Mutations in a minibinder designed against Cmr5

The starting design was a 63-residue helical minibinder set against a largely helical surface of Cmr5, a CRISPR type III-B/RAMP module-associated protein from Exiguobacterium. Nothing was tested at the bench, and all structures and outcomes below are computational predictions.

Target sequence: MNTLHSIDQLRAGFSYDAIQIAKESSAKQSEVKSYIKKMPLLIKTNGLAQTLAFYRAKGTGSKSYQIVYEMLSTWFRAETPFKMMTTEDGFLEQVIRLDTRQYMLLTDETILLLNWLRRFADIELKKEG

Starting binder sequence: SLESLEKSEKEAKKILKKAIKEVKKVDNISEAFRILMKYIKEARKVNPDYRPDLKEIFKELKK

Backbone model:
């Protein structure tokens, strides 16, 4: 019988794999680290939807913004208790249609995931240079 | 057993080889990210302790 995993263990596992992919990808590691670390403050200041819109817009010209946006998009489509997004629609488009309760839950979960992403980014991703 | 572990690791590596083929078909980092996450999850269903060598995978993508 397999051991059940807490949602926090699932966040950690996903975040580890996401950072390992980013580390070896063509995205610039220092930028990925920076954009992960800045995101919680941007969410607190401007709200989740505005922050996601900013990252997606920047992602058209930056692989680093694009991969961070995709980490969140993929998490919320994964088969976890926090699966809140379908694959048929765009991530941001679905976020802006959430009711208030769902939006607050998504915001809280995003912050929790970013804490794990930040921890692994600090360990695995290079600073500027 | 050691033989069983070697078989499951070999099967997991086959799954990741499929990932390489699919990632080579895309030129978008978001699609590449989604494909790799999908296949890492599939490989771990076969071998829960599998640690893919992402350096090797990305090296193969440059060929």
């Amino acid at each position: 019988m397999n051991t059940l995993h807490s949602i926090d263990q699932l966040r950690a596992g996903f975040s580890y794999d996401a950072i390992q992919i980013a580390k070896e990808s063509s995205a610039k590691q220092s930028e990925v680290k920076s954009y992960i670390k800045k995101m919680p403050l941007l969410i607190k200041t401007n709200g989740l939807a505005q922050t996601l819109a900013f990252y997606r817009a920047k992602g058209t010209g930056s692989k680093s913004y694009q991969i961070v946006y995709e980490m969140l998009s993929t998490w919320f489509r994964a088969e976890t208790p926090f699966k809140m997004m379908t694959t048929e629609d765009g991530f941001l488009e679905q976020v802006i249609r959430l009711d208030t309760r769902q939006y607050m839950l998504l915001t809280d979960e995003t912050i929790l995931l970013l804490n794990w992403l930040r921890r692994f980014a600090d360990i695995e991703l290079k600073k500027e240079g | 057993s050691l033989e069983s572990l070697e078989k499951s690791e070999k099967e997991a590596k086959k799954i990741l080889k499929k990932a390489i083929k699919e990632v080579k078909k895309v030129d978008n980092i978001s699609e590449a990210f989604r494909i790799l996450m999908k296949y890492i999850k599939e490989a771990r269903k076969v071998n829960p302790d599998y640690r893919p060598d992402l350096k090797e995978i990305f090296k193969e993508l440059k060929k």

The binder's second helix laid Ile29, Phe33, Leu36, Met37 and Ile40 against the target, with Phe33 among target Ala18, Ile21, Ile67, Glu70, Met71 and Thr74. On the same helix, Ser30 hydrogen-bonded to target Gln66, while Arg34 and Arg44 formed salt bridges with target Glu70 and Asp17, respectively. Leu54, Lys55 and Phe58 of the third helix covered the area around target Glu24. Each variant was made from, and compared with, the baseline, meaning the best design up to that point.

F33R with R44Q greatly reduced predicted binding, and the variant could not be placed reliably. The mutations put a charge into a mostly nonpolar pocket and removed the charge that paired with target Asp17. Either could have been responsible.

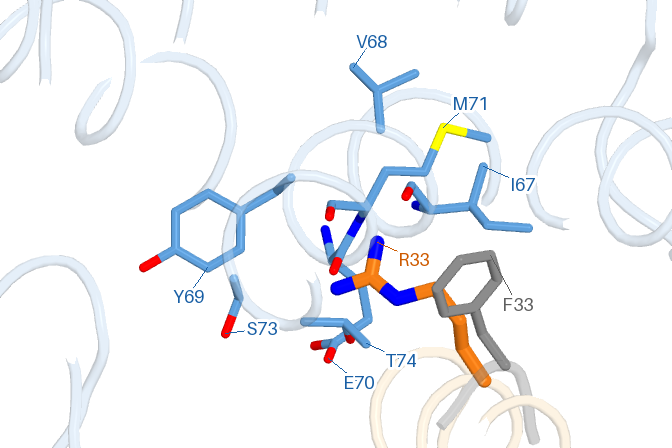
F33R near target Ile67, Glu70, Met71 and Thr74, with the variant overlaid on the baseline pose; old side chains are gray, new ones orange and target residues blue. Here and below, any dashes link polar atoms that lie close in one sampled model; some don't hold up in repeat predictions, and the text doesn't count them.

With L36W, predicted binding was sharply reduced. Leu36 had rested on target Ile21, whereas the tryptophan found no lasting partner. The binder shifted, losing the Ser30 hydrogen bond and third-helix contacts with target Glu24 and Ser25. The indole was probably too bulky for this position.

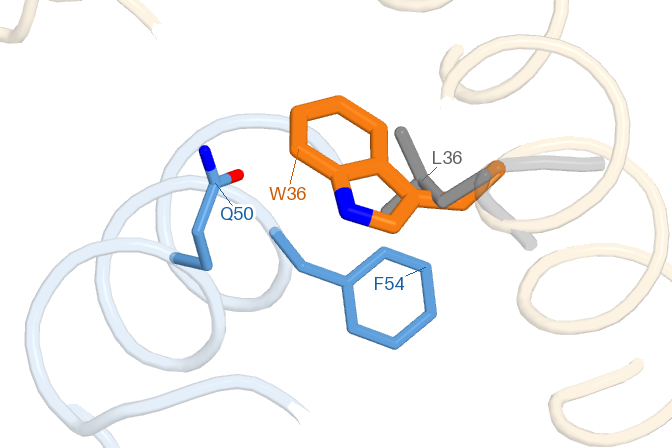
L36W with target Gln50 and Phe54, the baseline binder overlaid on the new pose.

F58M left predicted binding essentially unchanged, and the baseline was retained. Methionine still reached target Glu24 and Ser25, though not Ile21, and binder Arg34 lay less closely against target Glu70. A long, flexible nonpolar chain apparently could stand in for the ring.

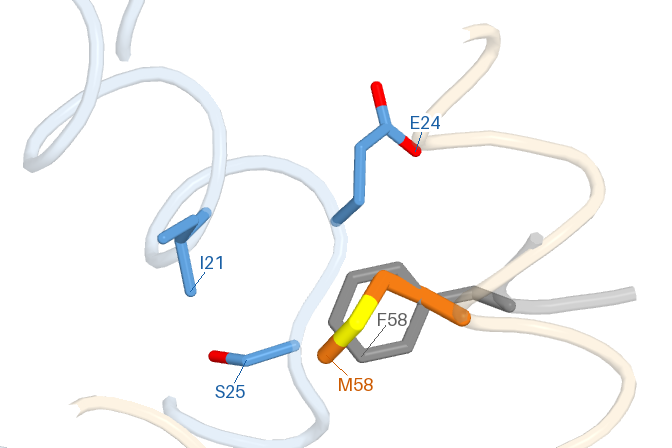
F58M beside target Ile21, Glu24 and Ser25.

F58V reduced predicted binding. Of the phenylalanine's partners, valine kept only target Glu24. Binder Ile40 and Leu54 also left target Ile21, and Arg34 loosened against target Glu70, although Lys41 gained a hydrogen bond to the backbone of target Glu79. Valine seemed to lack the reach that methionine had offered.

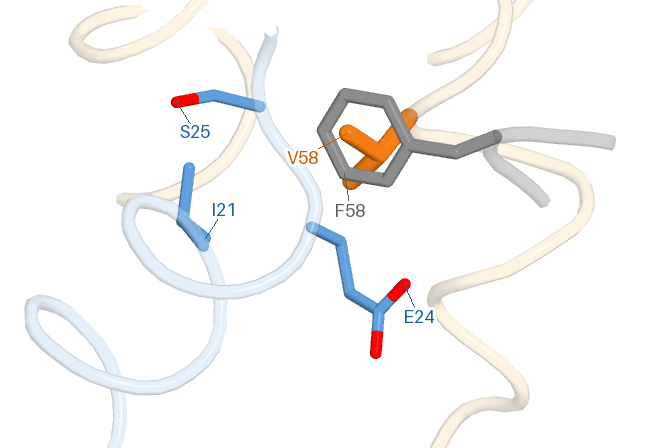
F58V beside target Ile21, Glu24 and Ser25.

Together, S30T, F33R and R44I caused a large reduction in predicted binding and left the binder's position uncertain. Threonine preserved the hydroxyl that had bonded to target Gln66, but the pocket's aromatic ring and the partner of target Asp17 were again both replaced, so their effects remained inseparable.

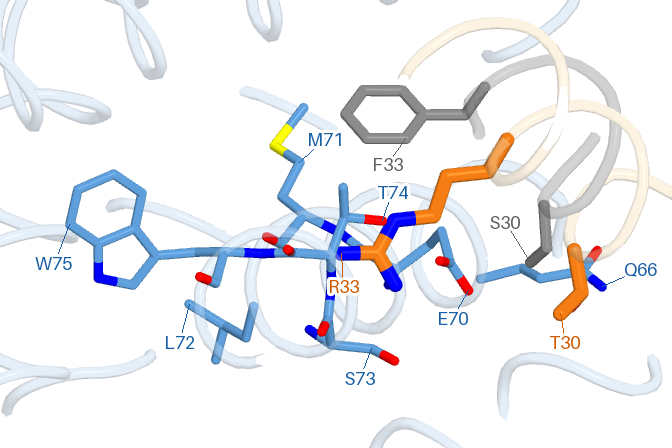
F33R and S30T near target Gln66, Glu70, Met71 and Thr74, overlaid on the baseline pose.

Predicted binding was about the same after K45E, which was not adopted. Neither side chain at this second-helix position engaged the target consistently, which probably explains why the charge reversal was tolerated.

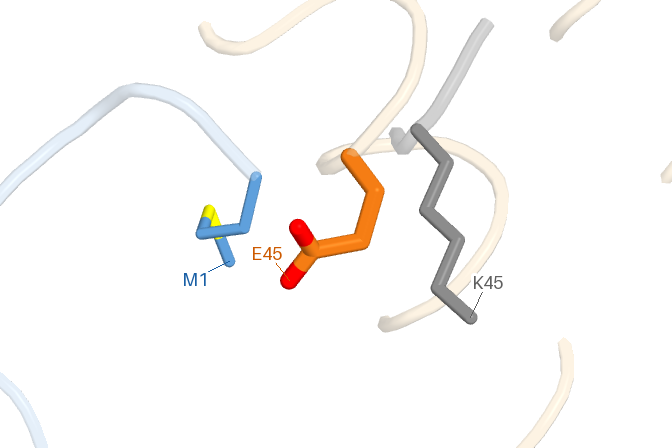
K45E with target Met1.

F33L with L54R strongly reduced predicted binding. The binder took a different pose, in which Leu33 met target Phe14, Asp17, Ala18, Ile21 and Thr74 but no longer Ile67, Glu70 or Met71. Arg54 abandoned leucine's site around target Ile21 for Gly13, Tyr16 and a salt bridge with Asp17. The new ion pair evidently did not make up for the original fit.

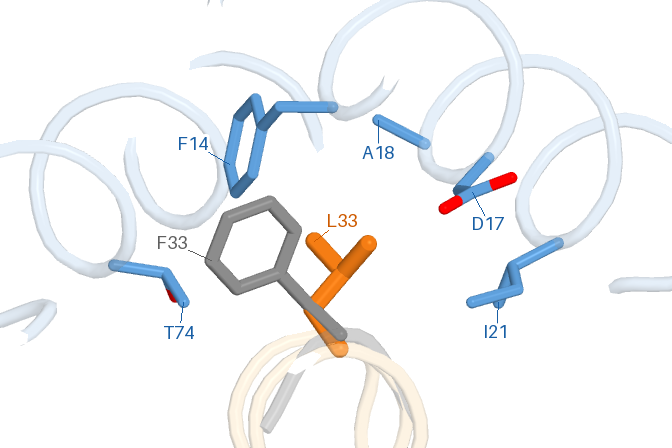
F33L among target Phe14, Asp17, Ala18, Ile21 and Thr74, the baseline binder overlaid on the new pose.

R34H alone reduced predicted binding by a wide margin. Arginine had lain along target Glu70 and paired with its carboxylate. Histidine, shorter and mostly neutral, only grazed target Glu70 and Thr74, pointing to the salt bridge as an important anchor.

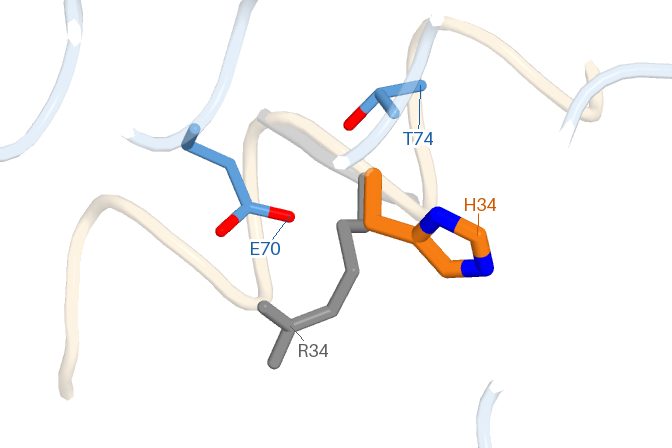
R34H beside target Glu70 and Thr74.

For N28S, I29P and M37L combined, predicted binding was much reduced, and no dependable placement emerged. Asn28, in a loop, had been marginal, but Ile29 had contacted target Ala27, Lys63, Gln66 and Ile67, and Met37 had spanned target Phe14, Asp17 and Ile21. Proline may have disturbed the start of the helix, or branched leucine may have fitted poorly.

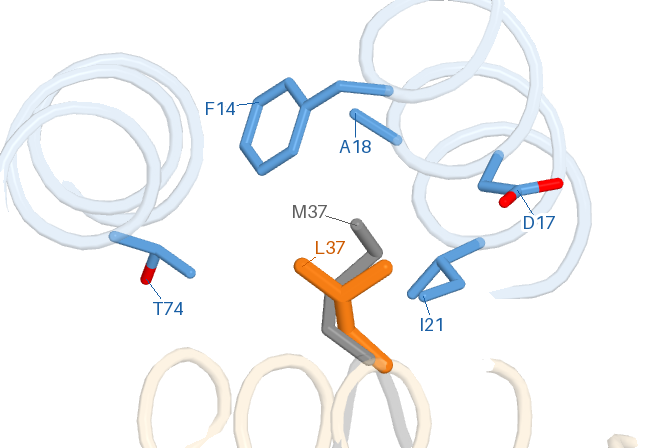
M37L near target Phe14, Asp17, Ala18, Ile21 and Thr74, overlaid on the baseline pose.

K41R, K45E and L54I improved predicted binding, and this variant became the baseline. Arg41 settled against target Glu79, which lysine had only brushed, and Glu45 came faintly near target Asn2. Ile54 kept leucine's contacts with target Gln20, Ile21 and Glu24, while binder Ile40 drew back from Ile21. Since K45E alone had been neutral, the other mutations were likelier contributors, though neither was isolated.

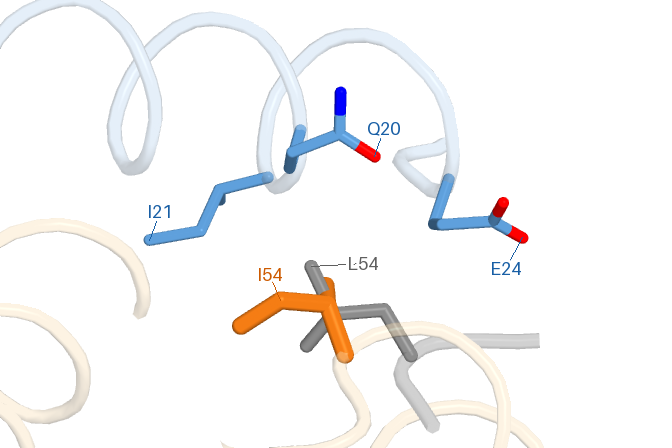
L54I beside target Gln20, Ile21 and Glu24.

M37G, R41K and I54L reduced predicted binding severely, leaving no well-defined complex. The latter two restored starting residues that had supported a pose, so suspicion fell on glycine. It removed the side chain covering target Phe14, Asp17, Ile21 and Thr74, and it tends to destabilize helices.

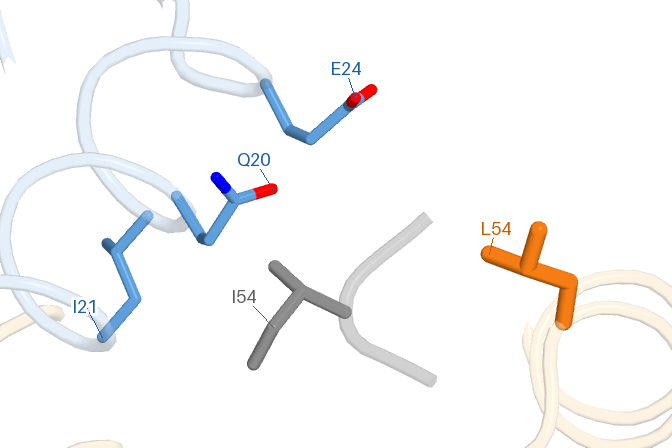
I54L near target Gln20, Ile21 and Glu24, overlaid on the baseline pose.

A large reduction in predicted binding followed F33V with K62I, and the binder's placement was unresolved. Lys62 had been outside the interface, whereas Phe33 had filled the pocket between target Phe14, Ile21 and Met71. Valine's small size was the more plausible cause.

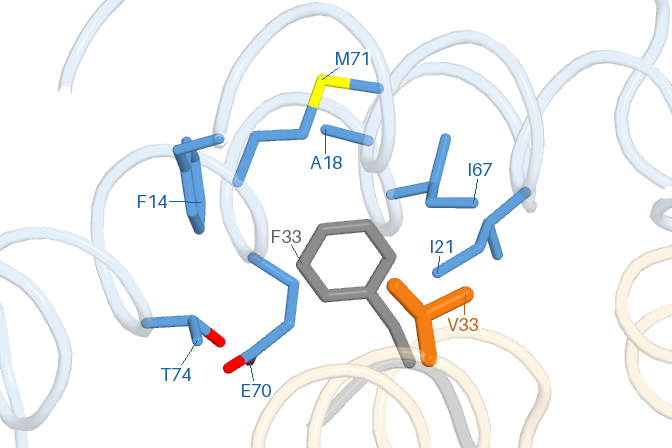
F33V near target Phe14, Ile21, Ile67 and Met71, overlaid on the baseline pose.

I29T, L36K and I40K reduced predicted binding. Thr29 kept target Ile67 but lost Lys63 and, like binder Ser30, gained a backbone hydrogen bond to target Gln66. Both lysines lay against target Ile21, with Lys40 also reaching Asp17, and binder Met37 added target Ala18 and Glu79. However, binder Ile54 lost target Gln20 and Glu24, and Phe58 lost Ile21. Charges beside a nonpolar patch may have unsettled the third helix's fit.

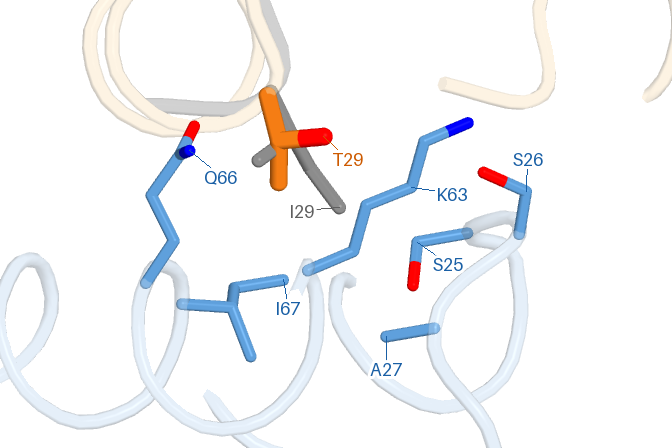
I29T near target Ala27, Lys63, Gln66 and Ile67.

After R34L, predicted binding was heavily reduced. Leucine ended a potentially repulsive approach to target Arg77 but forfeited the salt bridge with Glu70, merely skimming target Thr74 and Arg77. Binder Ile29 and Phe33 also lost target Lys63 and Phe14, respectively. As with histidine, the missing ion pair offered the simplest explanation.

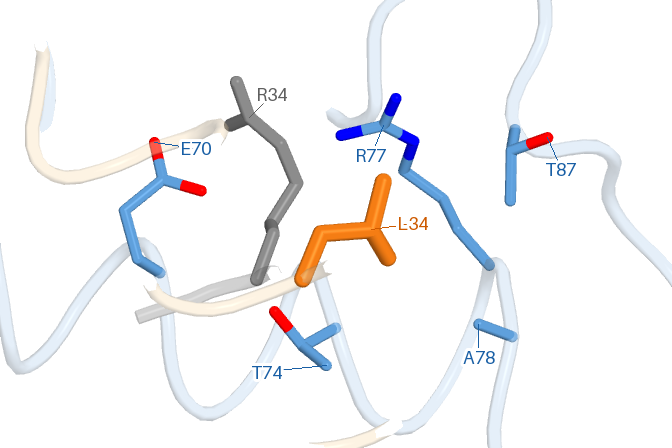
R34L near target Glu70, Thr74 and Arg77.

The combination of K38R, P48L and I54A greatly reduced predicted binding. Position 38 gave up a faint contact with target Glu79, and Leu48, in a loop, sat less closely against target Asn2 than proline had. Ala54 retained target Gln20 and Glu24 but not Ile21, which binder Ile40 regained. Lost nonpolar bulk or a looser loop could have contributed.

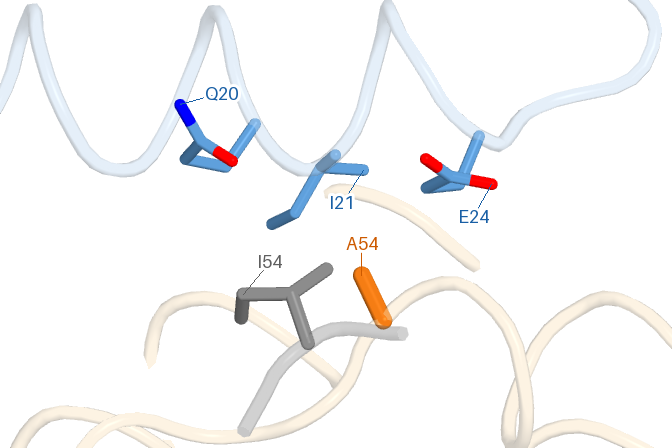
I54A beside target Gln20, Ile21 and Glu24.

E42K improved predicted binding and was carried forward. Neither residue at this second-helix site held a contact with the target, so direct interactions did not explain the gain. Longer-range attraction to the target's acidic residues was one possibility.

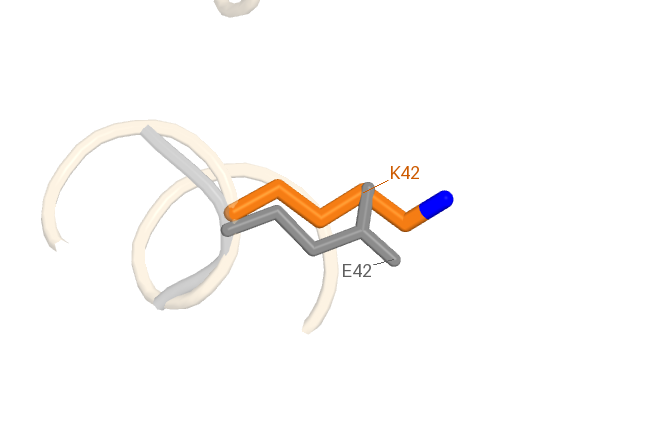
E42K, with no target residue close enough to be drawn.

I29E with S30G left predicted binding far below the baseline. Glu29 hydrogen-bonded to target Ser26 and stayed against Lys63 but lost Gln66 and Ile67. Gly30 bonded to target Gln66 through the backbone, without serine's snug fit against Gln66 and Glu70, and binder Phe33 lost target Phe14. The polar bonds apparently could not replace close side-chain contact.

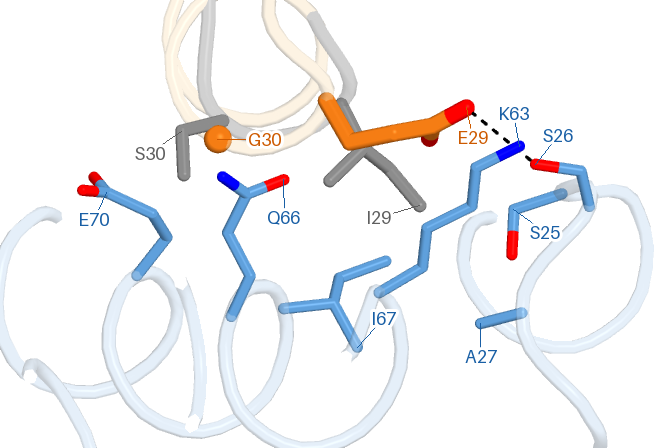
I29E and S30G near target Ser26, Lys63, Gln66, Ile67 and Glu70.

Predicted binding improved with L16M and L61I, which entered the baseline. These first- and third-helix positions had no persistent target partners before or after. The contacts therefore gave no explanation, although the binder's internal packing may have changed.

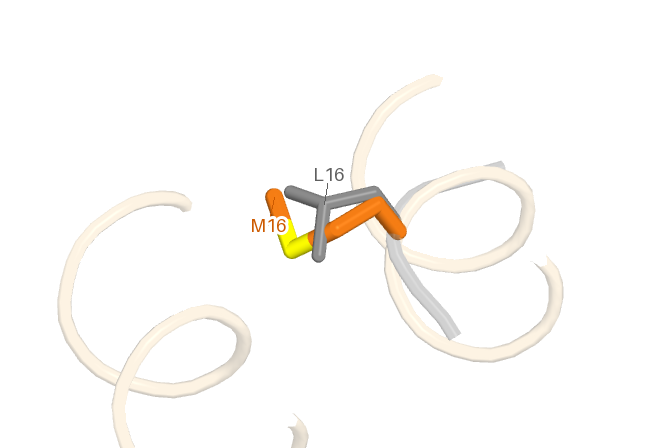
L16M, with no target residue close enough to be drawn.

That variant was the best overall, carrying L16M, K41R, E42K, K45E, L54I and L61I. Its predicted binding was greatly improved over the start, and its confidently modelled interface included a salt bridge between binder Arg41 and target Glu79.

Final binder sequence: SLESLEKSEKEAKKIMKKAIKEVKKVDNISEAFRILMKYIRKAREVNPDYRPDIKEIFKEIKK

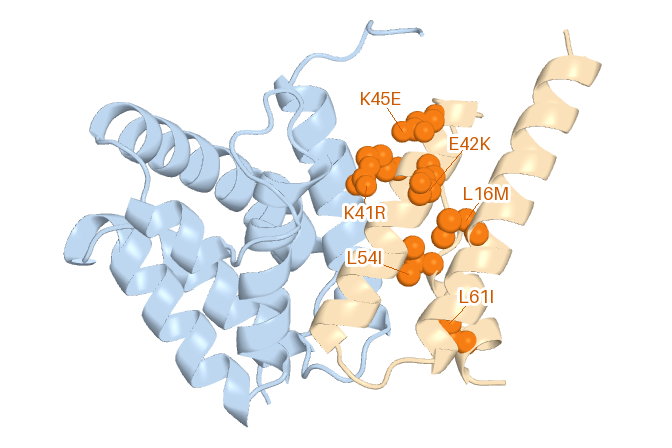
The final complex, with the target pale blue, the binder pale orange and side chains differing from the start as orange spheres.

The predictions favored a nonpolar center on the binder, with Phe33 in the pocket lined by target Phe14, Ala18, Ile21, Ile67 and Met71, flanked by Ile29, Leu36 and Met37. On the third helix, they favored a medium aliphatic residue at 54 and phenylalanine or methionine at 58, over target Ile21 and Glu24. Around this center, Ser30 fitted against target Gln66, and Arg34, Arg41 and Arg44 matched target Glu70, Glu79 and Asp17, respectively. Single mutations argued most directly against histidine or leucine at 34, tryptophan at 36 and valine at 58. Combined mutations suggested, less certainly, avoiding smaller or charged residues at 33 and 54, polar residues or proline at 29, and glycine at 30 or 37.